The target is a type II toxin-antitoxin system toxin of the RelE/ParE family, from the DPANN group of archaea. The sequence used may represent a single domain.

Target sequence: MSISRIIRVIFAEEAEQEYQKLLEIVKNEKEKAMSNSENQKLLKSIDEKIERLKYAPDSGIQIPKKLFPSKYLTTYEINNLWKMNLFNYWRLIYTLRGDKVEVLCVVLDLIDHPTYNKIFGYRKF

Starting 64-residue minibinder: MDLAKMSTRELLEVLEELDRKGVSVVEIDFGSGPPSYLVFYEGETTLMSQKEFERFAEEILRMR

Predicted structure:
């Protein structure tokens, strides 16, 4: 038995807005017969990481608690924060909740590299 | 198929059978509406509504 618990992926409002925006952009590109665009590569990368969360929700890079950006602390009650690298230096930011029966992967942000640097800043440890 | 009436164990069994037939699926909850299903099959990725996914899953399970 390779599946022992339910994995659910939940998009927080900002992440949903980014994902839906990208879906619409890619839809329009495909209607114009564009292929292999940067947007299409980004969407594919996001979908692949979402699938990865199904099999290994803790496969991202865990961010130490002392480095949690205030953005996520002021909006959510979190005790863990993770990131995954996406195409072209974008990041998927998520937190895990749940128990032995059901794991919730809450996708908090889909952000480009400049936005990631702004949110996380430079902290060297 | 009616996902809303399935127990956790029934759902796990369906997901495992779909996996054996080459279907990977992730339920995605958007805050703005009902859940969607991101389906990976035969090298393609499709975002489906619940009804679309139920029909797709029934078709896959009947064929194999």

The target's site comprised a strand running from Ile6 to Phe11, nearby loop residues, and helical surfaces bearing Glu16 and Tyr19 in one stretch and Asp47, Ile50, Glu51, Lys54 and Tyr55 in another. All structures were predicted, and every effect on binding was judged from the modelled interface, not measured. Each variant was built on the running best and compared with it, and all substitutions were in the binder.

Thr8→Asn + Leu15→Phe, both in the first helix, was favored by the calculation. Thr8 had rested against target Ile6, whereas Asn8 hydrogen-bonded to target Arg8. Phe15 only grazed target Ile6, much as Leu15 had, and binder Asp19 lost its hydrogen bond to target Tyr55. Neither substitution could be credited alone, and both were carried forward.

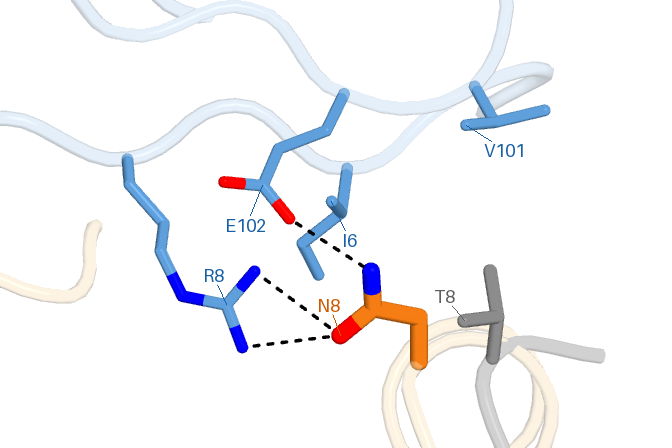
Thr8→Asn near target Ile6 and Arg8, with the old side chain in gray, the new one in orange and target residues in blue. Here and below, any dashes link polar atoms that lie close in one sampled model; the text follows the consensus of the predictions, so the two can differ.

Val26→Leu, in the first strand, sent computed binding sharply down. Leucine kept valine's contacts with target Val9, Ile50 and Lys54 and added Ile7, but binder Ile28 came away from target Ile50. The longer side chain may have disturbed a closely fitted patch.

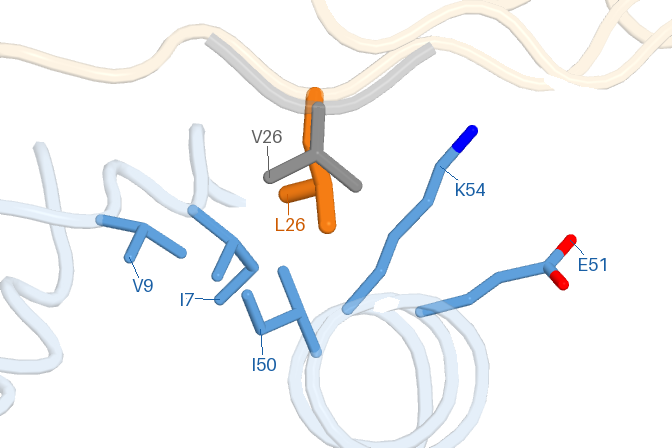
Val26→Leu among target Ile7, Val9, Ile50 and Lys54.

With Glu27→Met, the modelled interface improved. This first-strand position kept its backbone pairing with target Val9 and exchanged a salt bridge to target Arg8 for packing against that residue. Methionine can lie along arginine's aliphatic stem, although the contacts did not establish why this was preferred. Met27 joined the running best.

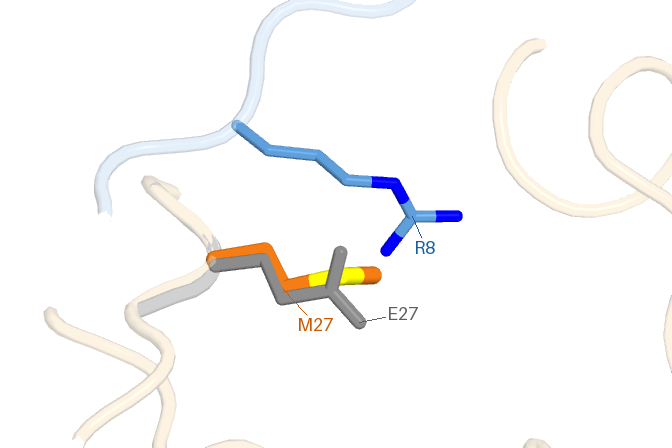
Glu27→Met beside target Arg8.

Phe30→Leu was strongly disfavored. From the loop after the first strand, Phe30 had nestled against target Phe11, Glu16 and Tyr19; with leucine, the binder could not be placed reliably. A broad aromatic ring probably suited this aromatic surface better than a smaller aliphatic group.

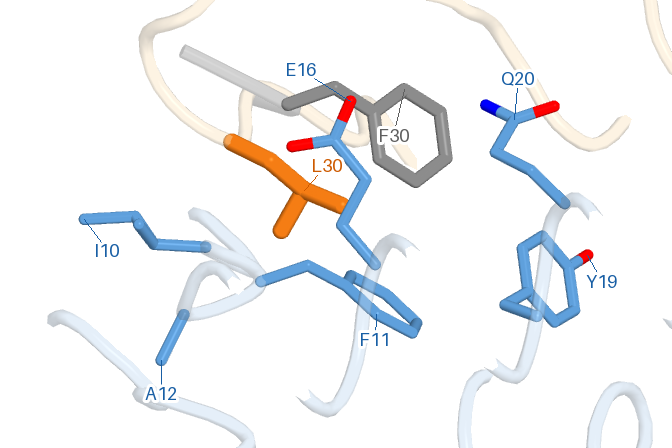
Phe30→Leu, laid onto the earlier design's pose, near target Phe11, Glu16 and Tyr19.

The predicted effect of Val26→Phe was strongly negative. No dependable binding arrangement emerged, suggesting that the space valine occupied among target Val9, Ile50 and Lys54 could not accept a bulky ring.

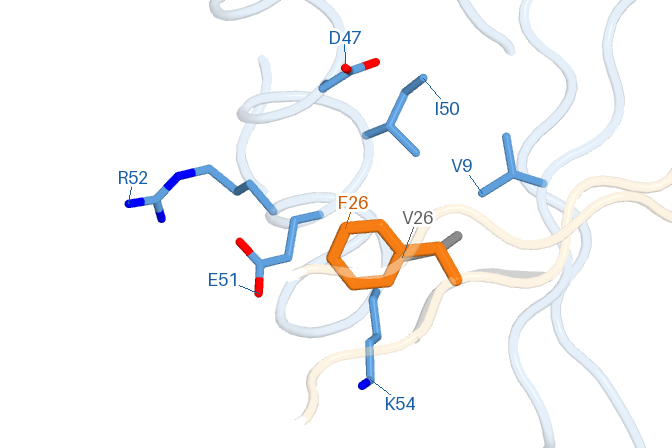
Val26→Phe, laid onto the earlier design's pose, near target Val9, Ile50 and Lys54.

Ser24→Ala made the modelled interface deteriorate markedly. The first-strand serine had hydrogen-bonded to target Glu51, Lys54 and Tyr55, whereas alanine merely brushed Glu51 and Tyr55. Removing the hydroxyl apparently cost the binder an anchor on this polar patch.

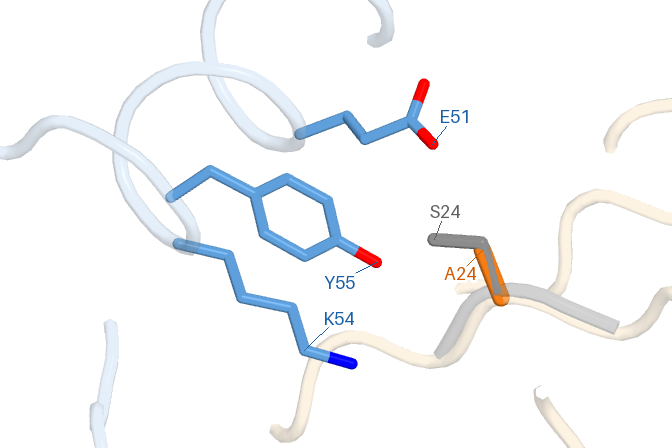
Ser24→Ala facing target Glu51, Lys54 and Tyr55.

Val26→Leu, now alongside Met27, again lowered computed binding steeply. This time the binder's placement was uncertain, so no new contacts could be assigned. The result was consistent with limited room between target Val9 and Ile50.

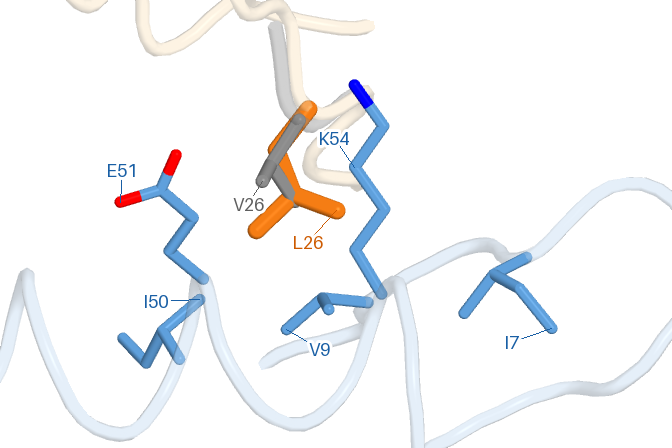
Val26→Leu near target Val9, Ile50 and Lys54.

Arg9→Lys + Val26→Leu was heavily disfavored by the calculation. Position 9, in the first helix, had no consistent target contact with either residue, and Leu26 retained valine's partners. Binder Asp29 gained a salt bridge to target Arg8, but Met27 lost its packing there and Ile28 again left target Ile50. Leu26 was the likelier cause, given its behavior alone.

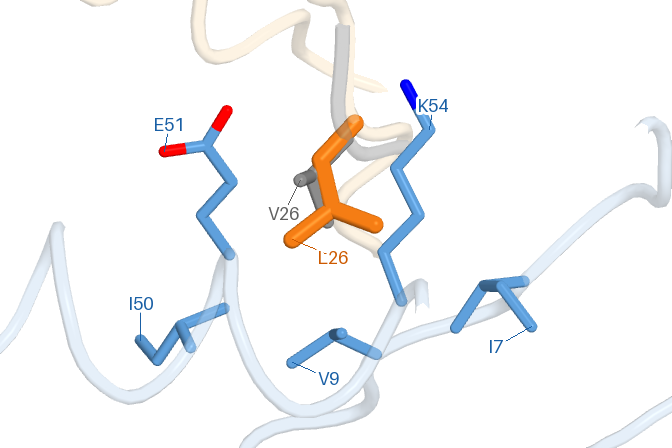
Val26→Leu, from the paired substitution, beside target Val9, Ile50 and Lys54.

For Leu38→Val + Phe40→Asn, the predicted effect was large and negative. In the second strand, Leu38 had lain against target Asp47 and Ile50, and Phe40 against Asp47 and Glu51. The variant had no well-defined docked position. Smaller side chains presumably covered this helix less well, but their separate effects were unresolved.

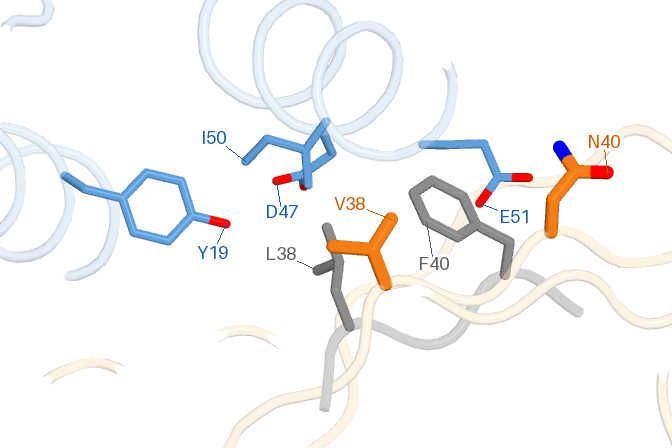
Leu38→Val + Phe40→Asn near target Asp47, Ile50 and Glu51.

Asp29→Leu raised computed binding. Both residues, at the end of the first strand, formed backbone hydrogen bonds with target Val9 and Phe11 and sat against target Ile10. With the partners unchanged, the likely explanation was that leucine made a better neighbor for nonpolar isoleucine than a charged carboxylate did. Leu29 was carried forward.

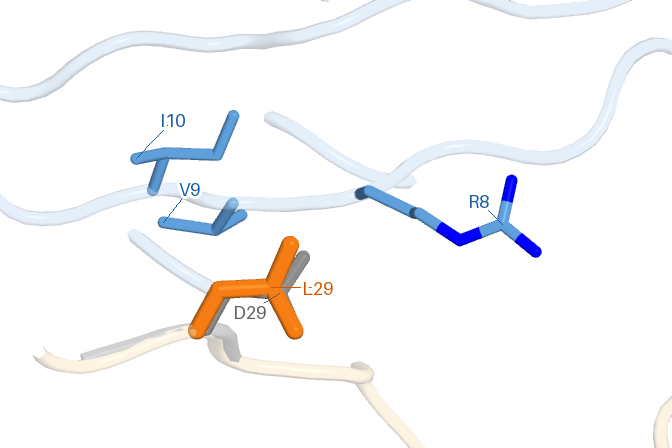
Asp29→Leu beside target Arg8, Val9 and Ile10.

When Phe30→Leu was repeated next to Leu29, the modelled interface deteriorated severely. The binder again lacked a reliable placement, so the new neighbor evidently did not compensate for losing the ring against target Phe11, Glu16 and Tyr19.

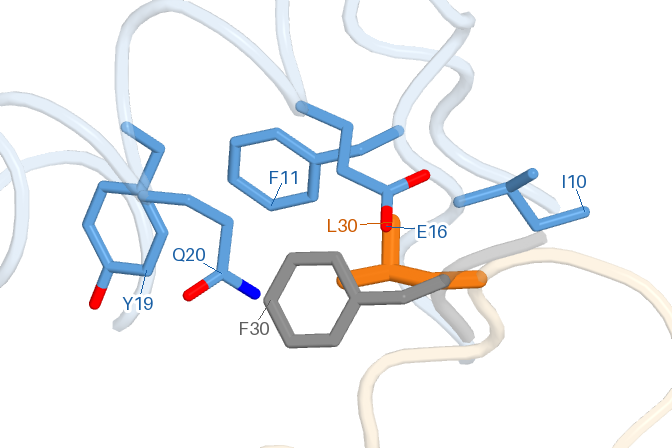
Phe30→Leu, superimposed on the earlier design's pose, by target Phe11, Glu16 and Tyr19.

Asn8→Asp left computed binding essentially unchanged. In the running best, Asn8 both touched target Ile6 and hydrogen-bonded to target Arg8. Aspartate kept the former contact and turned the latter into a salt bridge. The added charge brought no evident advantage, and Asn8 was retained.

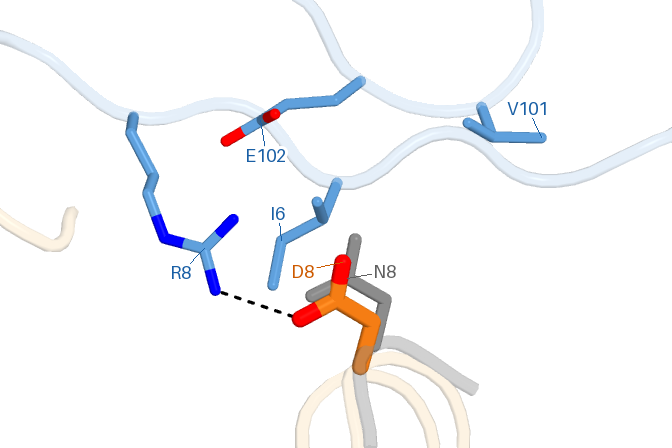
Asn8→Asp near target Ile6 and Arg8.

The calculation strongly disfavored Phe30→Ile. As with leucine, the complex could not be modelled with confidence. Hydrophobicity alone therefore seemed insufficient beside target Phe11 and Tyr19, where the ring's size or flatness probably mattered.

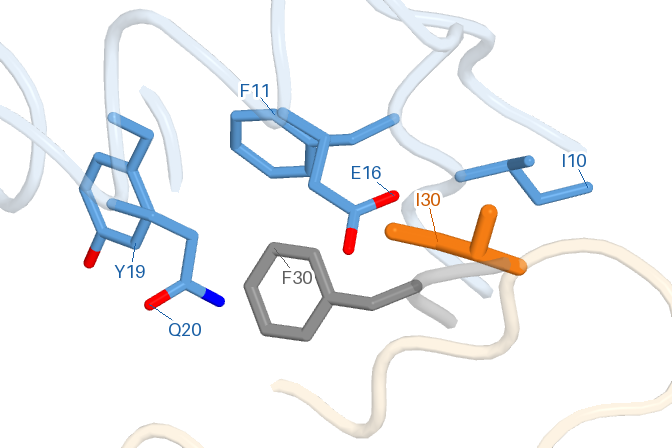
Phe30→Ile, laid onto the earlier design's pose, near target Phe11, Glu16 and Tyr19.

The predicted effect of Arg20→Glu + Met27→Glu was neutral. Position 20, in the first helix, made no lasting target contact before or after. Glu27 restored the salt bridge to target Arg8 while preserving the packing against it and the backbone pairing with target Val9. The running best was kept.

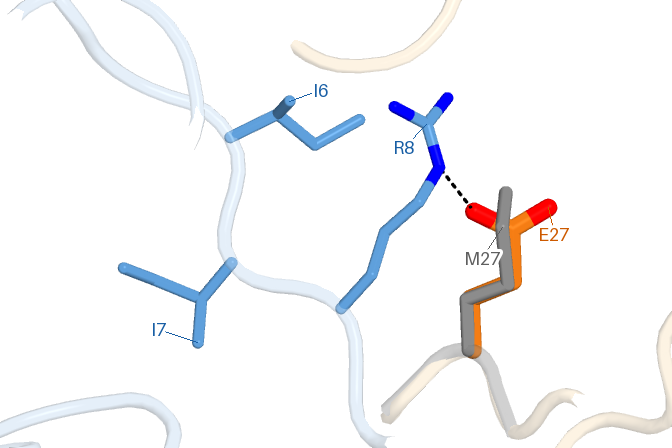
Met27→Glu, from the variant with Arg20→Glu, near target Ile6, Ile7 and Arg8.

Met27→Glu + Pro34→Glu also left the modelled interface about level. Loop position 34 engaged the target with neither residue, and Glu27 again both lay against target Arg8 and formed a salt bridge with it. Methionine's earlier advantage may thus have depended on its surroundings, which now included Leu29 in place of aspartate. Neither substitution was adopted.

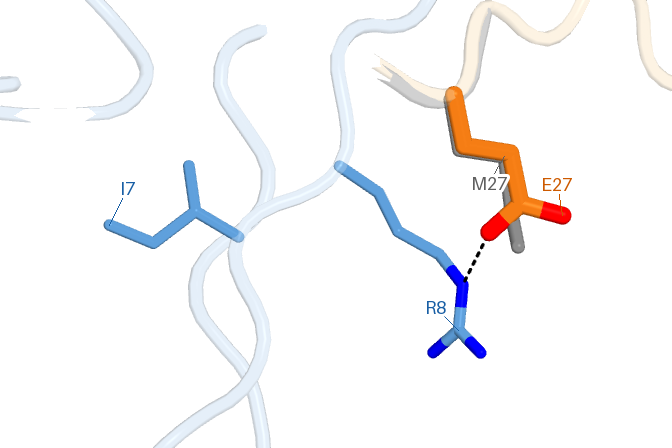
Met27→Glu, from the variant with Pro34→Glu, beside target Ile7 and Arg8.

Leu3→Val + Glu58→Asp made no appreciable difference to computed binding and was not kept. Position 3, in the N-terminal loop, and position 58, in the second helix, had no persistent target contacts, consistent with their tolerating conservative substitutions.

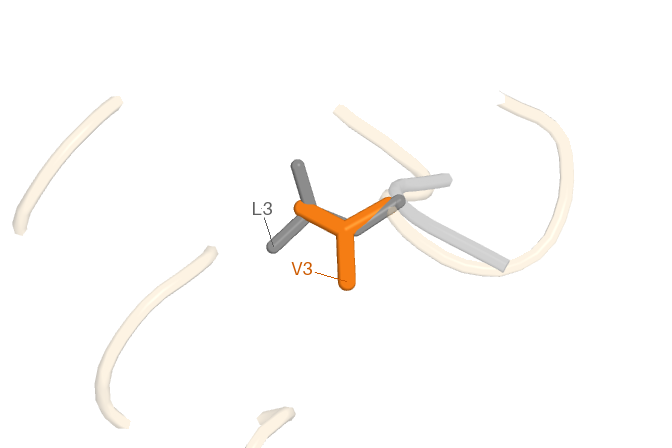
Leu3→Val, with no target residue close enough to be drawn.

With Phe15→Ile + Leu47→Phe, computed binding went down. Position 15 traded a marginal contact with target Ile6 for one with target Lys54. In the third strand, Phe47 settled against target Tyr19 and Leu23, which Leu47 had only skimmed. Binder Leu29 also gained contact with target Arg8, and Phe30 with target Gln20, but Ile28 lost target Ile50. That loss, shared with Leu26 variants, may have outweighed the gains, though neither substitution was isolated.

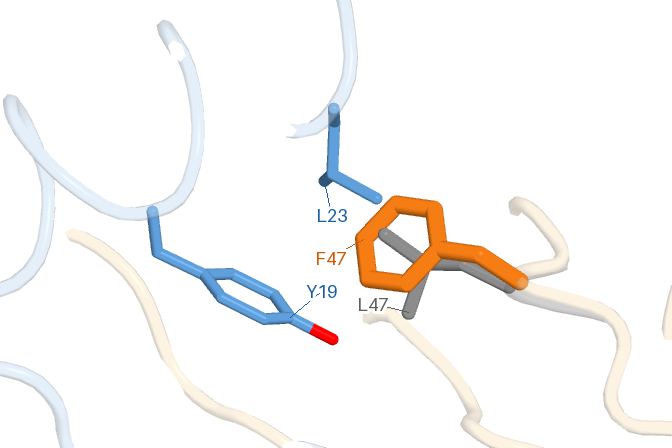
Leu47→Phe facing target Tyr19 and Leu23.

Leu47→Thr had a strongly negative predicted effect. Threonine kept only a faint contact with target Tyr19 and none with Leu23, while binder Leu11 lost its packing against target Ile6. The slight local contacts did not explain so large an effect; leucine may have helped support the binder's own fold.

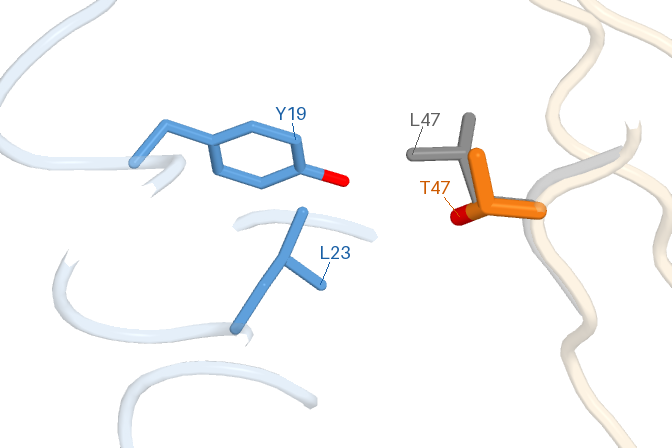
Leu47→Thr near target Tyr19 and Leu23.

The best design overall carried Thr8→Asn + Leu15→Phe + Glu27→Met + Asp29→Leu. The calculation favored it strongly over the starting design, and its interface was predicted with confidence.

Final sequence: MDLAKMSNRELLEVFEELDRKGVSVVMILFGSGPPSYLVFYEGETTLMSQKEFERFAEEILRMR

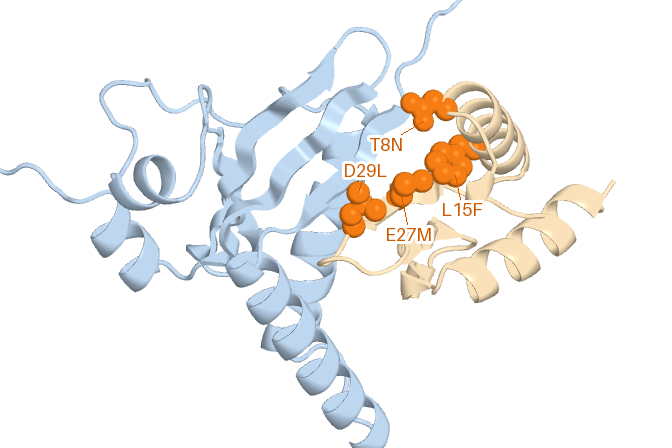
The whole final complex, with the target in pale blue, the binder in pale orange and side chains that differ from the start as orange spheres.

For this target, the predictions favored a binder whose first strand paired, through the backbone of positions 27 and 29, with target Val9 and Phe11. Along that strand and the adjoining loop, they favored a hydrogen-bonding serine at 24 for target Glu51, Lys54 and Tyr55, a compact valine at 26 between target Val9 and Ile50, a nonpolar leucine at 29 over target Ile10, and an aromatic phenylalanine at 30 against target Phe11 and Tyr19. Binder Ile28, Leu38 and Phe40 covered the region around target Ile50, while Leu11 and Leu12 met target Ile6. Near target Arg8, position 8 accepted asparagine or aspartate and position 27 methionine or, in later variants, glutamate, with no clear reward for salt bridges. The predictions argued against enlarging Val26, removing the Ser24 hydroxyl, making position 30 aliphatic, shrinking Leu38 and Phe40 together, placing threonine at 47, or adding contacts at the expense of binder Ile28's fit against target Ile50.